# Substitutions in a minibinder against a family 28 glycosyl transferase domain protein

The target is a glycosyl transferase family 28 C-terminal domain-containing protein from Pseudomonadota, and the sequence used here may be just one domain of it.

Target sequence: MHLFADISSHGLGHLAIAAPIINALAAAVPRLRLTLRSALPAAALRKRLAPAFSHLPQGSDFGFLMRDALALDLAASAAAYLRDHADWPRRVATEARSLRESGADLVLSSVSYLPLAGAAAAGIPAAAVCSLNWADLFAHYFRHQPWAASIHGEMLAAYRSASAFLRLTPAMPMNDLSNRVDIGVVTHPGQRRLLGFPDGRRNVLIALGGIAHRLPLEAWPHQSGLRWLVPAGWDCRHPDAVAAESCGLDFPDLLASVDAVLTKPGYGTFTEAAACATPVLYVRRDDWPEQDCLIAWLHAHGACREVPARALAEGGLEGELQALWSQPPPTPPATAGAAEAVAHLLALVR

The starting design is a helical minibinder of 94 residues: MSLEEIADLVYELLEEETARIGYEGVLRKVEAMSNEEFDELLAIVLNQPIPDGETYGEYVRRDHPDLSEEEIRDRIKERLLEYLKIMADEEADY

Here is the predicted structure of the unmutated complex.
Amino acid sequence: MHLFADISSHGLGHLAIAAPIINALAAAVPRLRLTLRSALPAAALRKRLAPAFSHLPQGSDFGFLMRDALALDLAASAAAYLRDHADWPRRVATEARSLRESGADLVLSSVSYLPLAGAAAAGIPAAAVCSLNWADLFAHYFRHQPWAASIHGEMLAAYRSASAFLRLTPAMPMNDLSNRVDIGVVTHPGQRRLLGFPDGRRNVLIALGGIAHRLPLEAWPHQSGLRWLVPAGWDCRHPDAVAAESCGLDFPDLLASVDAVLTKPGYGTFTEAAACATPVLYVRRDDWPEQDCLIAWLHAHGACREVPARALAEGGLEGELQALWSQPPPTPPATAGAAEAVAHLLALVR
Amino acid sequence: MSLEEIADLVYELLEEETARIGYEGVLRKVEAMSNEEFDELLAIVLNQPIPDGETYGEYVRRDHPDLSEEEIRDRIKERLLEYLKIMADEEADY
Repeated sequence: MHLFADISSHGLGHLAIAAPIINALAAAVPRLRLTLRSALPAAALRKRLAPAFSHLPQGSDFGFLMRDALALDLAASAAAYLRDHADWPRRVATEARSLRESGADLVLSSVSYLPLAGAAAAGIPAAAVCSLNWADLFAHYFRHQPWAASIHGEMLAAYRSASAFLRLTPAMPMNDLSNRVDIGVVTHPGQRRLLGFPDGRRNVLIALGGIAHRLPLEAWPHQSGLRWLVPAGWDCRHPDAVAAESCGLDFPDLLASVDAVLTKPGYGTFTEAAACATPVLYVRRDDWPEQDCLIAWLHAHGACREVPARALAEGGLEGELQALWSQPPPTPPATAGAAEAVAHLLALVR
Repeated sequence: MSLEEIADLVYELLEEETARIGYEGVLRKVEAMSNEEFDELLAIVLNQPIPDGETYGEYVRRDHPDLSEEEIRDRIKERLLEYLKIMADEEADY
């Protein structure tokens, strides 16, 4: 069987979703041939993907273009959607020809819609998998623009042309996709490790992203019972701060090993933290529609508290952490979504 | 061999430094490199042999006969910077 997988490079979340599914499929299909299309670096892909693959390094989508690490560039995204849809039937026909020439038996997309439309035109079974889709996000930002309705219609038609949209748990509602099929949590939780610090401090991982998300920890009070694990790239000069990389652990294992994480809503981080019972402090993202379903799910399946972004300037988090650690331990969620996804994928290729 | 594949090999060469100073630190270092400094880094990859007796550099030049040495370097650096920007934006990784 030849799988053609398309992984969006809009963040690393799409790889975090697709990789457990592809790895489980490769375990179930010993001679799986994998072609992987993604603008992500091949080294990042190899860290997550167990099978060997042919890499096509040009992505098929952009999701939303970013002004910087913090903010969407909605004007640039609108221009890109107008360009990509200027001759949409031609783009689909080109994609269908490329997929036929590849010899793919199955297409999996996390979560570009172009390969789904191309696969349908080529007569190749296809599935999407995600907690969101670009058509719903497009509508959120652009539905009131006079140019949006025709593009949105083409995006929805592409998603609907898939054999199934495998909707993760948690996920946005996706009420416009009648081909949606609910699957469980897809996650790859880490294993708890000893962090090796010589004191009895509680370790709090700060996982907000790169330098653009840097917190002013130098203004924060000294907390003798705490250690802040922060990105090395922040070059932080606080007596309680230590570079997270100094622990020598990959992110899933580090997340499983800390006493709490301060983060933003993301499918991978929230599902991994819940699966490891790692308590979460989170700060809301600015106008990102997926976050509401992730937050609601985490309150039901994990230990968590929201903190306002302004509270991070002074670092008065002791009360929030004590309240967080006083919560009764949640029951970890079931994490069978990858196995369920594989069952659906195998049913498509018979 | 594509220029993206060479950029990925340079990215791999930088993994030990990335573990020490993070993706943002490596991004800033590569951005600050002169053309001569980047040529030295790139030469580590381009001078490595491949199984058929060529080097990576010889193979890339054969596959891209319309590009000057400077154009090859500039495209590889641009792609490497794109990789580092993607990874730096998600340093806590998701």

The site has two main parts. A small nonpolar patch of target Pro41, Ala42, Ala43 and Ala44, bordered by Arg46, meets the binder's first and fifth helices. A pocket lined by target Ala16, Phe251, Gly268, Thr269 and Glu272 receives the binder's last residue, Tyr94.

All structures here come from a model, and every effect on binding is predicted from those structures rather than measured. Each round alters the best design so far and is compared with it.

1. Would A19T tighten or loosen the grip on the target? Loosen it greatly, by prediction. Binder Ala19, in the first helix, only grazes target Glu245, and with threonine there the binder cannot be placed reliably. Threonine branches close to the backbone and may suit the helix poorly, but no contact explains the loss.

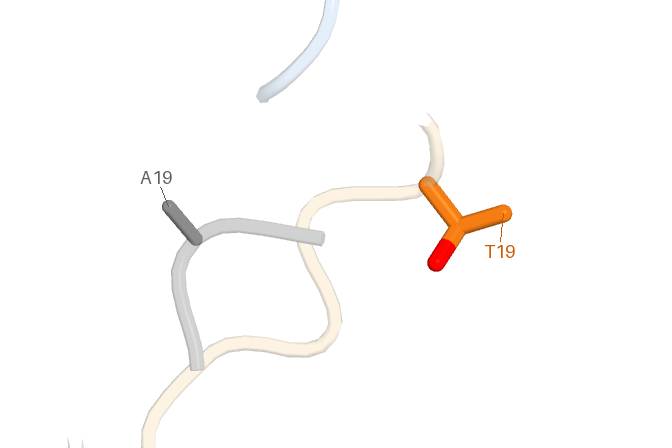
A19T laid onto the earlier pose, with the old side chain gray and the new one orange; target residues, blue in other close-ups, are too distant to be drawn. Each close-up shows one of several predicted models, with close polar atoms joined by dashes; a bond that most other predictions lack is treated as absent in the text.

2. In which direction does A92G move binding? Neither, as far as the prediction can tell. Ala92, in the binder's tail, rests against target Ala207. Glycine keeps only a faint contact there, and binder Glu4 loses its hydrogen bond to target Gln58. The methyl group seems to contribute little, and the starting design stays.

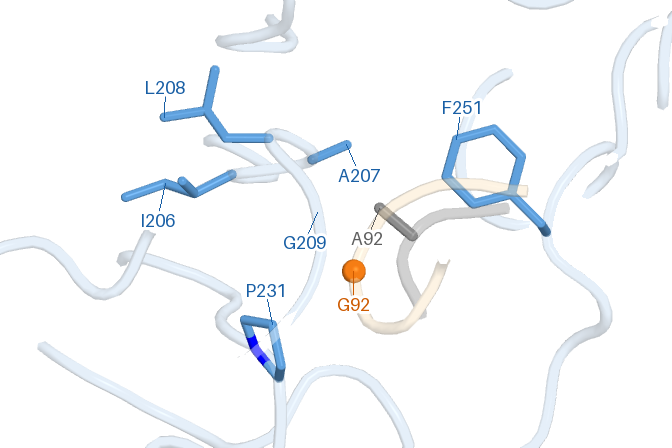
A92G with target Ile206, Ala207, Leu208, Gly209, Pro231 and Phe251.

3. Does E90S compromise binding? No, it is predicted to strengthen it. Both side chains, in the binder's fifth helix, lie against target Gly11 and Leu12, and binder Asp93 now gains a hydrogen bond to target His10. A small neutral side chain probably fits this uncharged spot better than a carboxylate, which is costly to pull out of water. E90S is carried forward.

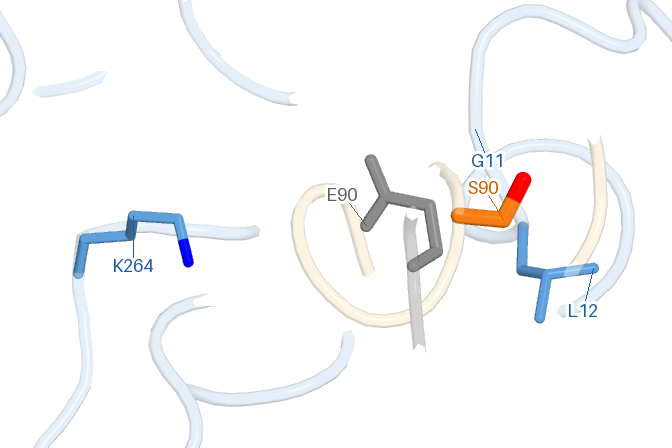
E90S with target Gly11, Leu12 and Lys264.

4. Does I21H make the hold firmer or weaker? Far weaker, in the model. Ile21, in the binder's first helix, just brushes target Ala232 and Gly233, yet the histidine variant has no dependable placement. Such light contacts hardly account for this, so isoleucine may instead support the binder's own fold.

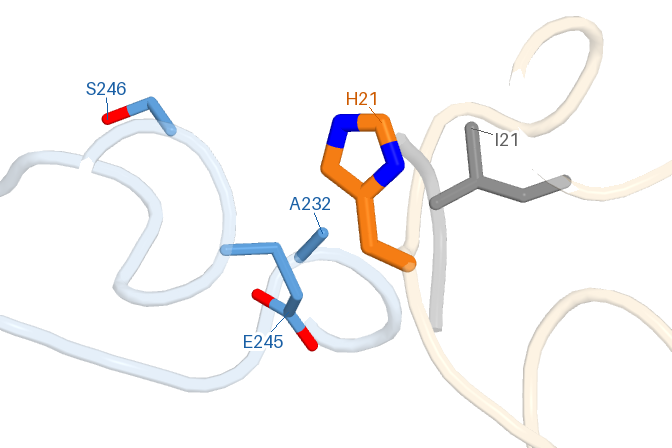
I21H laid onto the earlier pose, near target Ala232, Glu245 and Ser246.

5. Which way does binding go with I21N/S90E? Predicted binding falls steeply, and no trustworthy arrangement of the complex emerges. S90E restores the less favored glutamate at the position facing target Gly11 and Leu12. Because the starting design docks with that glutamate, suspicion falls on replacing the binder's nonpolar Ile21 with asparagine, though this is not tested alone.

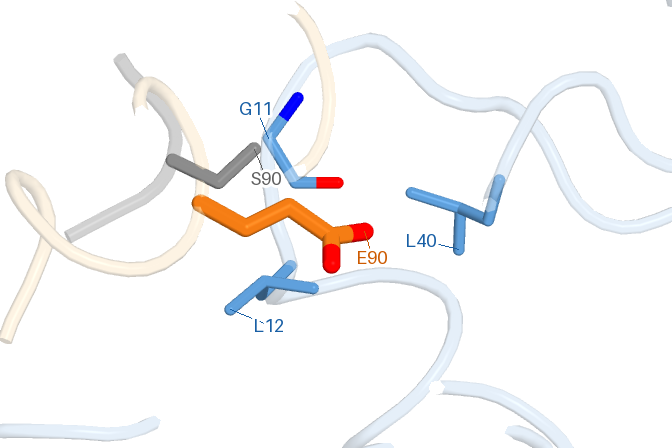
S90E laid onto the earlier pose, near target Gly11, Leu12 and Leu40.

6. Does I21A/S90P impair binding? Yes, it is expected to. Binder Ala21 forms a backbone hydrogen bond with target Gly233, while Pro90 trades serine's contacts with target Gly11 and Leu12 for Ala69 and a backbone hydrogen bond to Lys264. Binder Glu24 lets go of target Gly210 and Ile211, and binder Asp93 of target His10. Proline may distort the end of the fifth helix, but the two effects cannot be separated.

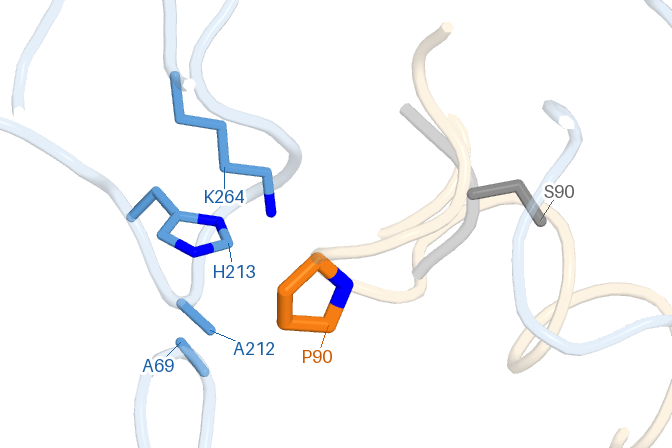
S90P with the old binder laid onto the new pose, near target Ala69, Ala212, His213 and Lys264.

7. Would D8Y tighten or loosen the grip? The prediction is a much looser one. Asp8, in the binder's first helix, sits against target Ala42 and hydrogen bonds to the backbone of Ala42 and Ala43. With tyrosine, the model finds no convincing way to dock. The bulky ring probably cannot fit where a short polar group reaches the backbone.

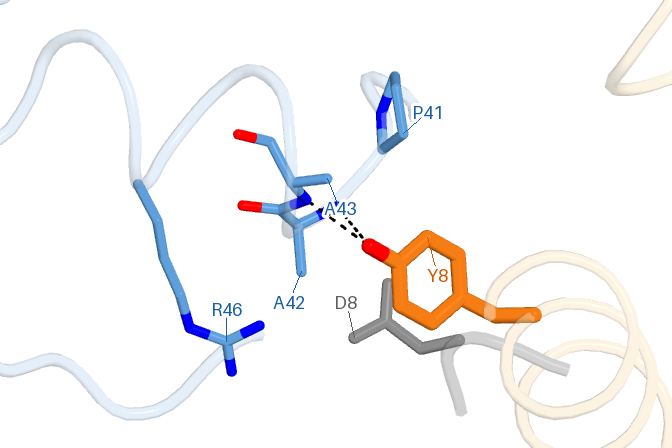
D8Y with target Pro41, Ala42, Ala43 and Arg46.

8. In which direction does Y11F/A19R shift binding? Upward: predicted binding improves. Binder Phe11, in the first helix, covers target Pro41 and Ala43 as tyrosine does. Arg19 exchanges alanine's faint contact for a salt bridge with target Asp250, despite approaching the like charge of target Lys47. Binder Glu15 now pairs with that lysine, while binder Arg79 loses its hydrogen bond to target Pro57. The new charge pairs or the more hydrophobic ring could be responsible, and both substitutions are kept.

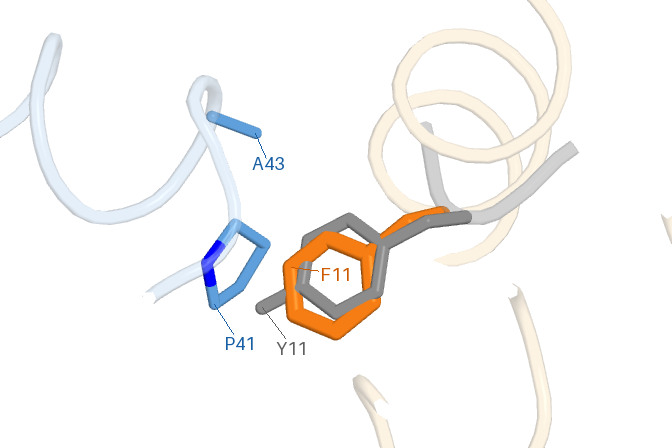
Y11F with target Pro41 and Ala43.

9. Is binding compromised by D8V/D89W? Yes, severely, according to the prediction. Binder Val8 only skims target Ala42, giving up aspartate's hydrogen bonds to the backbone and its salt bridge with target Arg46. In the fifth helix, Trp89 leans on target Asp68 and Ala69, where aspartate scarcely reaches Ala69. The lost polar contacts at position 8 are the likelier cause, given round 7, although tryptophan may share the blame.

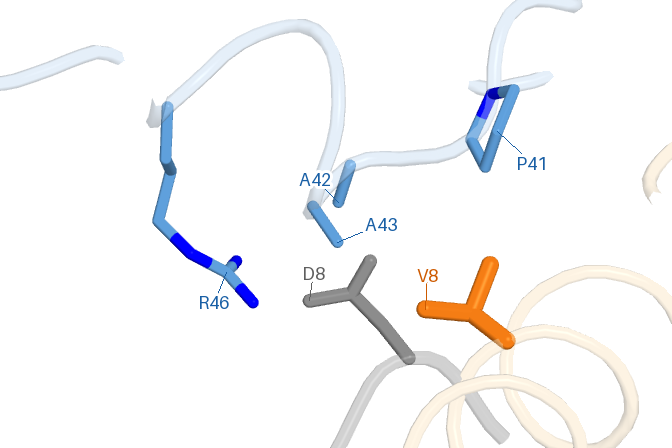
D8V with target Pro41, Ala42, Ala43 and Arg46.

10. Would F11A/Y94F firm up or slacken the hold? Slacken it considerably, the model suggests. Binder Ala11 loses the ring's contacts with target Pro41 and Ala43. Phe94, lacking the hydroxyl that can bond to target Glu272, leaves the pocket for a surface including target Gly13, His14, Ile17 and Leu132. The whole binder shifts, and its Asp8 loses the hydrogen bonds to target Ala42 and Ala43. Two anchors seem to be disturbed at once, so neither substitution can be singled out.

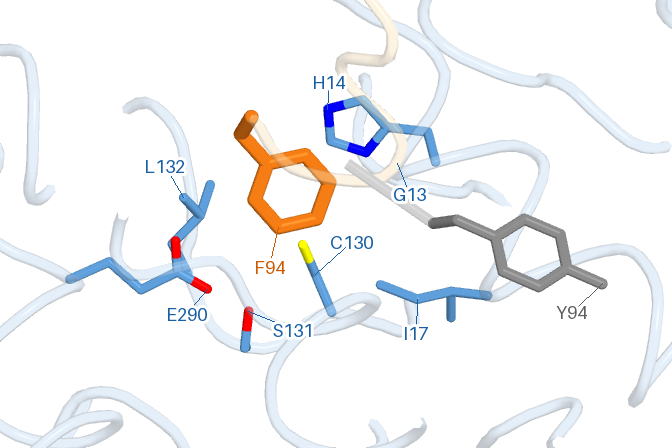
Y94F with the old binder laid onto the new pose, near target Gly13, His14, Ile17, Cys130, Leu132 and Glu290.

11. Which way does A92G move binding in the best design so far? No clear change is predicted. Binder Ala92 lightly touches target Leu208 and Gly209, whereas the backbone of Gly92 hydrogen bonds to target Thr263. Binder Glu24 and Asp93 lose hydrogen bonds to target Ile211 and Leu12, respectively. Gain and losses may cancel, and the substitution is not kept in this round.

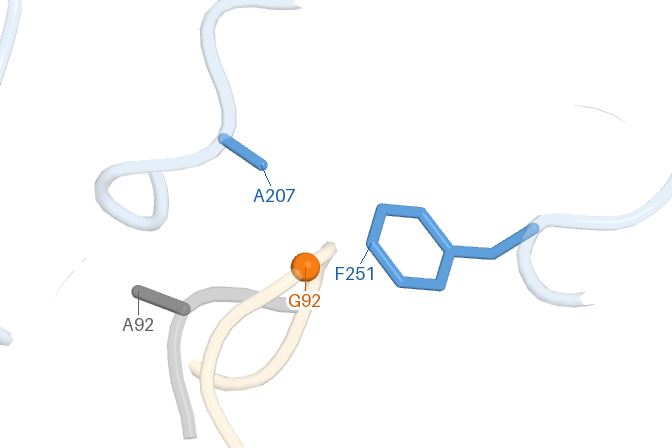
A92G with the old binder laid onto the new pose, near target Ala207 and Phe251.

12. Does Y94S harm binding? Yes, computed binding weakens. Binder Tyr94 nestles among target Leu12, Ala16, Phe251 and Thr269, with hydrogen bonds to Glu272 and the Gly268 backbone. Serine makes no lasting contact. A hydroxyl alone is apparently not enough without a ring to fill the pocket and carry it to its partner.

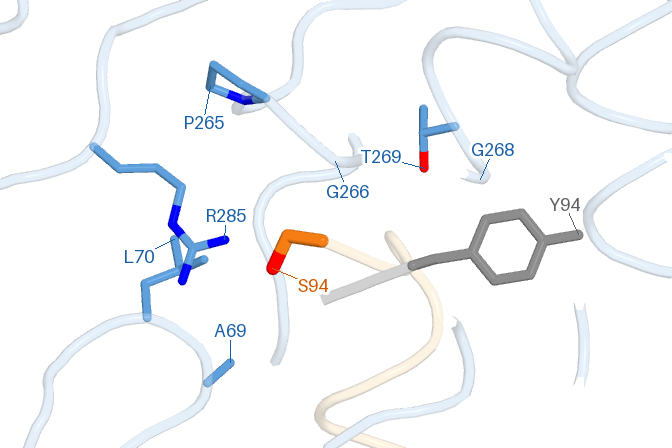
Y94S with target Ala69, Leu70, Pro265, Gly266, Gly268, Thr269 and Arg285.

13. Would R79K tighten or loosen the grip? Likely neither, by prediction. Arg79, in the binder's fifth helix, now has only glancing contact with target Pro57, and lysine similarly brushes Pro57 and Gln58. Exchanging one long positive side chain for another at this rim seems to matter little, and arginine stays.

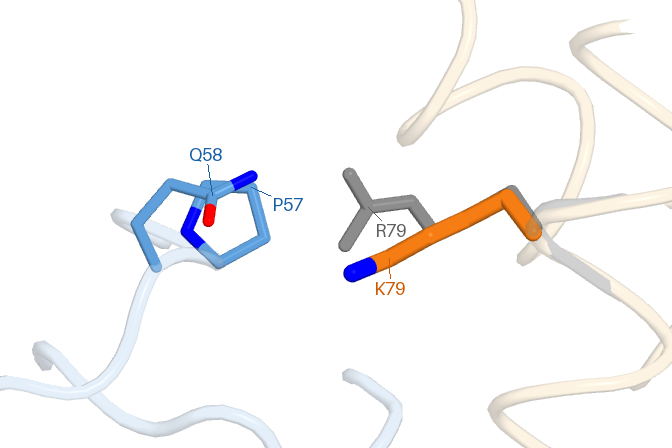
R79K with target Pro57 and Gln58.

14. Where does F11I/M87I take binding? Sharply downward, in the model. Binder Ile11 still meets target Pro41 and Ala43, while Ile87, in the fifth helix, keeps methionine's contacts with target Pro41 and Ala44 but misses Leu12. Binder Asp8 loses its salt bridge with target Arg46, and new contacts, such as binder Ile86 on target Leu40, do not compensate. Branched isoleucine may fit less well than a flat ring or a flexible methionine, but either position could be responsible.

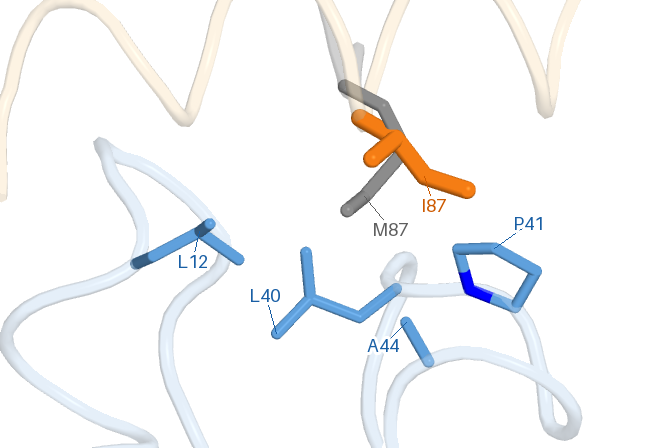
M87I with target Leu12, Leu40, Pro41 and Ala44.

15. Does D8N/A92G compromise binding? No, predicted binding grows stronger. Binder Asn8 keeps aspartate's contact and hydrogen bond with target Ala42 but gives up Ala43 and the Arg46 salt bridge. Binder Gly92 again bonds through its backbone to target Thr263, and binder Asp93 gains a salt bridge with target Lys264 while losing its bond to Leu12. Since A92G alone changes little in round 11, the gain probably comes from D8N or the combination, though the contacts at position 8 do not explain it. Both are kept.

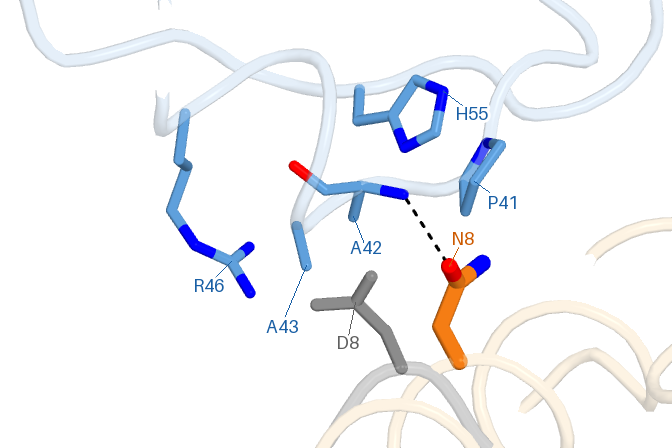
D8N with target Pro41, Ala42, Ala43, Arg46 and His55.

The best design overall is that of round 15, carrying D8N/Y11F/A19R/E90S/A92G. It is predicted to bind far better than the start, and its interface is modelled with confidence.

Final sequence: MSLEEIANLVFELLEEETRRIGYEGVLRKVEAMSNEEFDELLAIVLNQPIPDGETYGEYVRRDHPDLSEEEIRDRIKERLLEYLKIMADSEGDY

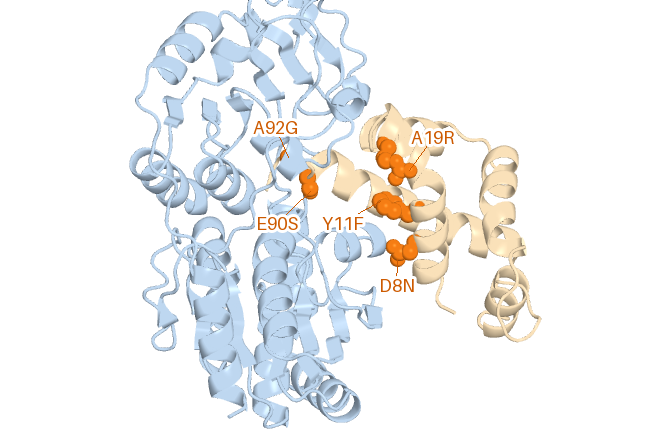
The final complex, with the target pale blue, the binder pale orange and the side chains that differ from the start as orange spheres.

## What this target wants from a binder

The predictions favor nonpolar cover for the patch around target Pro41: an aromatic ring at binder position 11, Tyr83 alongside, and a flexible Met87 that also reaches target Leu12. Position 8 does best with a short polar side chain that hydrogen bonds to the target's Ala42 backbone, and its charge appears dispensable.

In the tail, they favor tyrosine at 94, filling the pocket by target Phe251 and bonding to Arg48 and Glu272. Serine is preferred to glutamate at 90, and either alanine or glycine serves at 92. In the final model, binder Asp93 pairs with target Lys264 and Arg285. Arginine at 19 accompanies a gain, but its salt bridge is not among the final contacts.

The predictions argue against threonine at 19, histidine at 21, tyrosine at 8 and serine at 94. Paired substitutions also suggest caution with other replacements for Ile21, valine at 8, proline at 90, and giving up the ring at 11, the methionine at 87 or the hydroxyl at 94.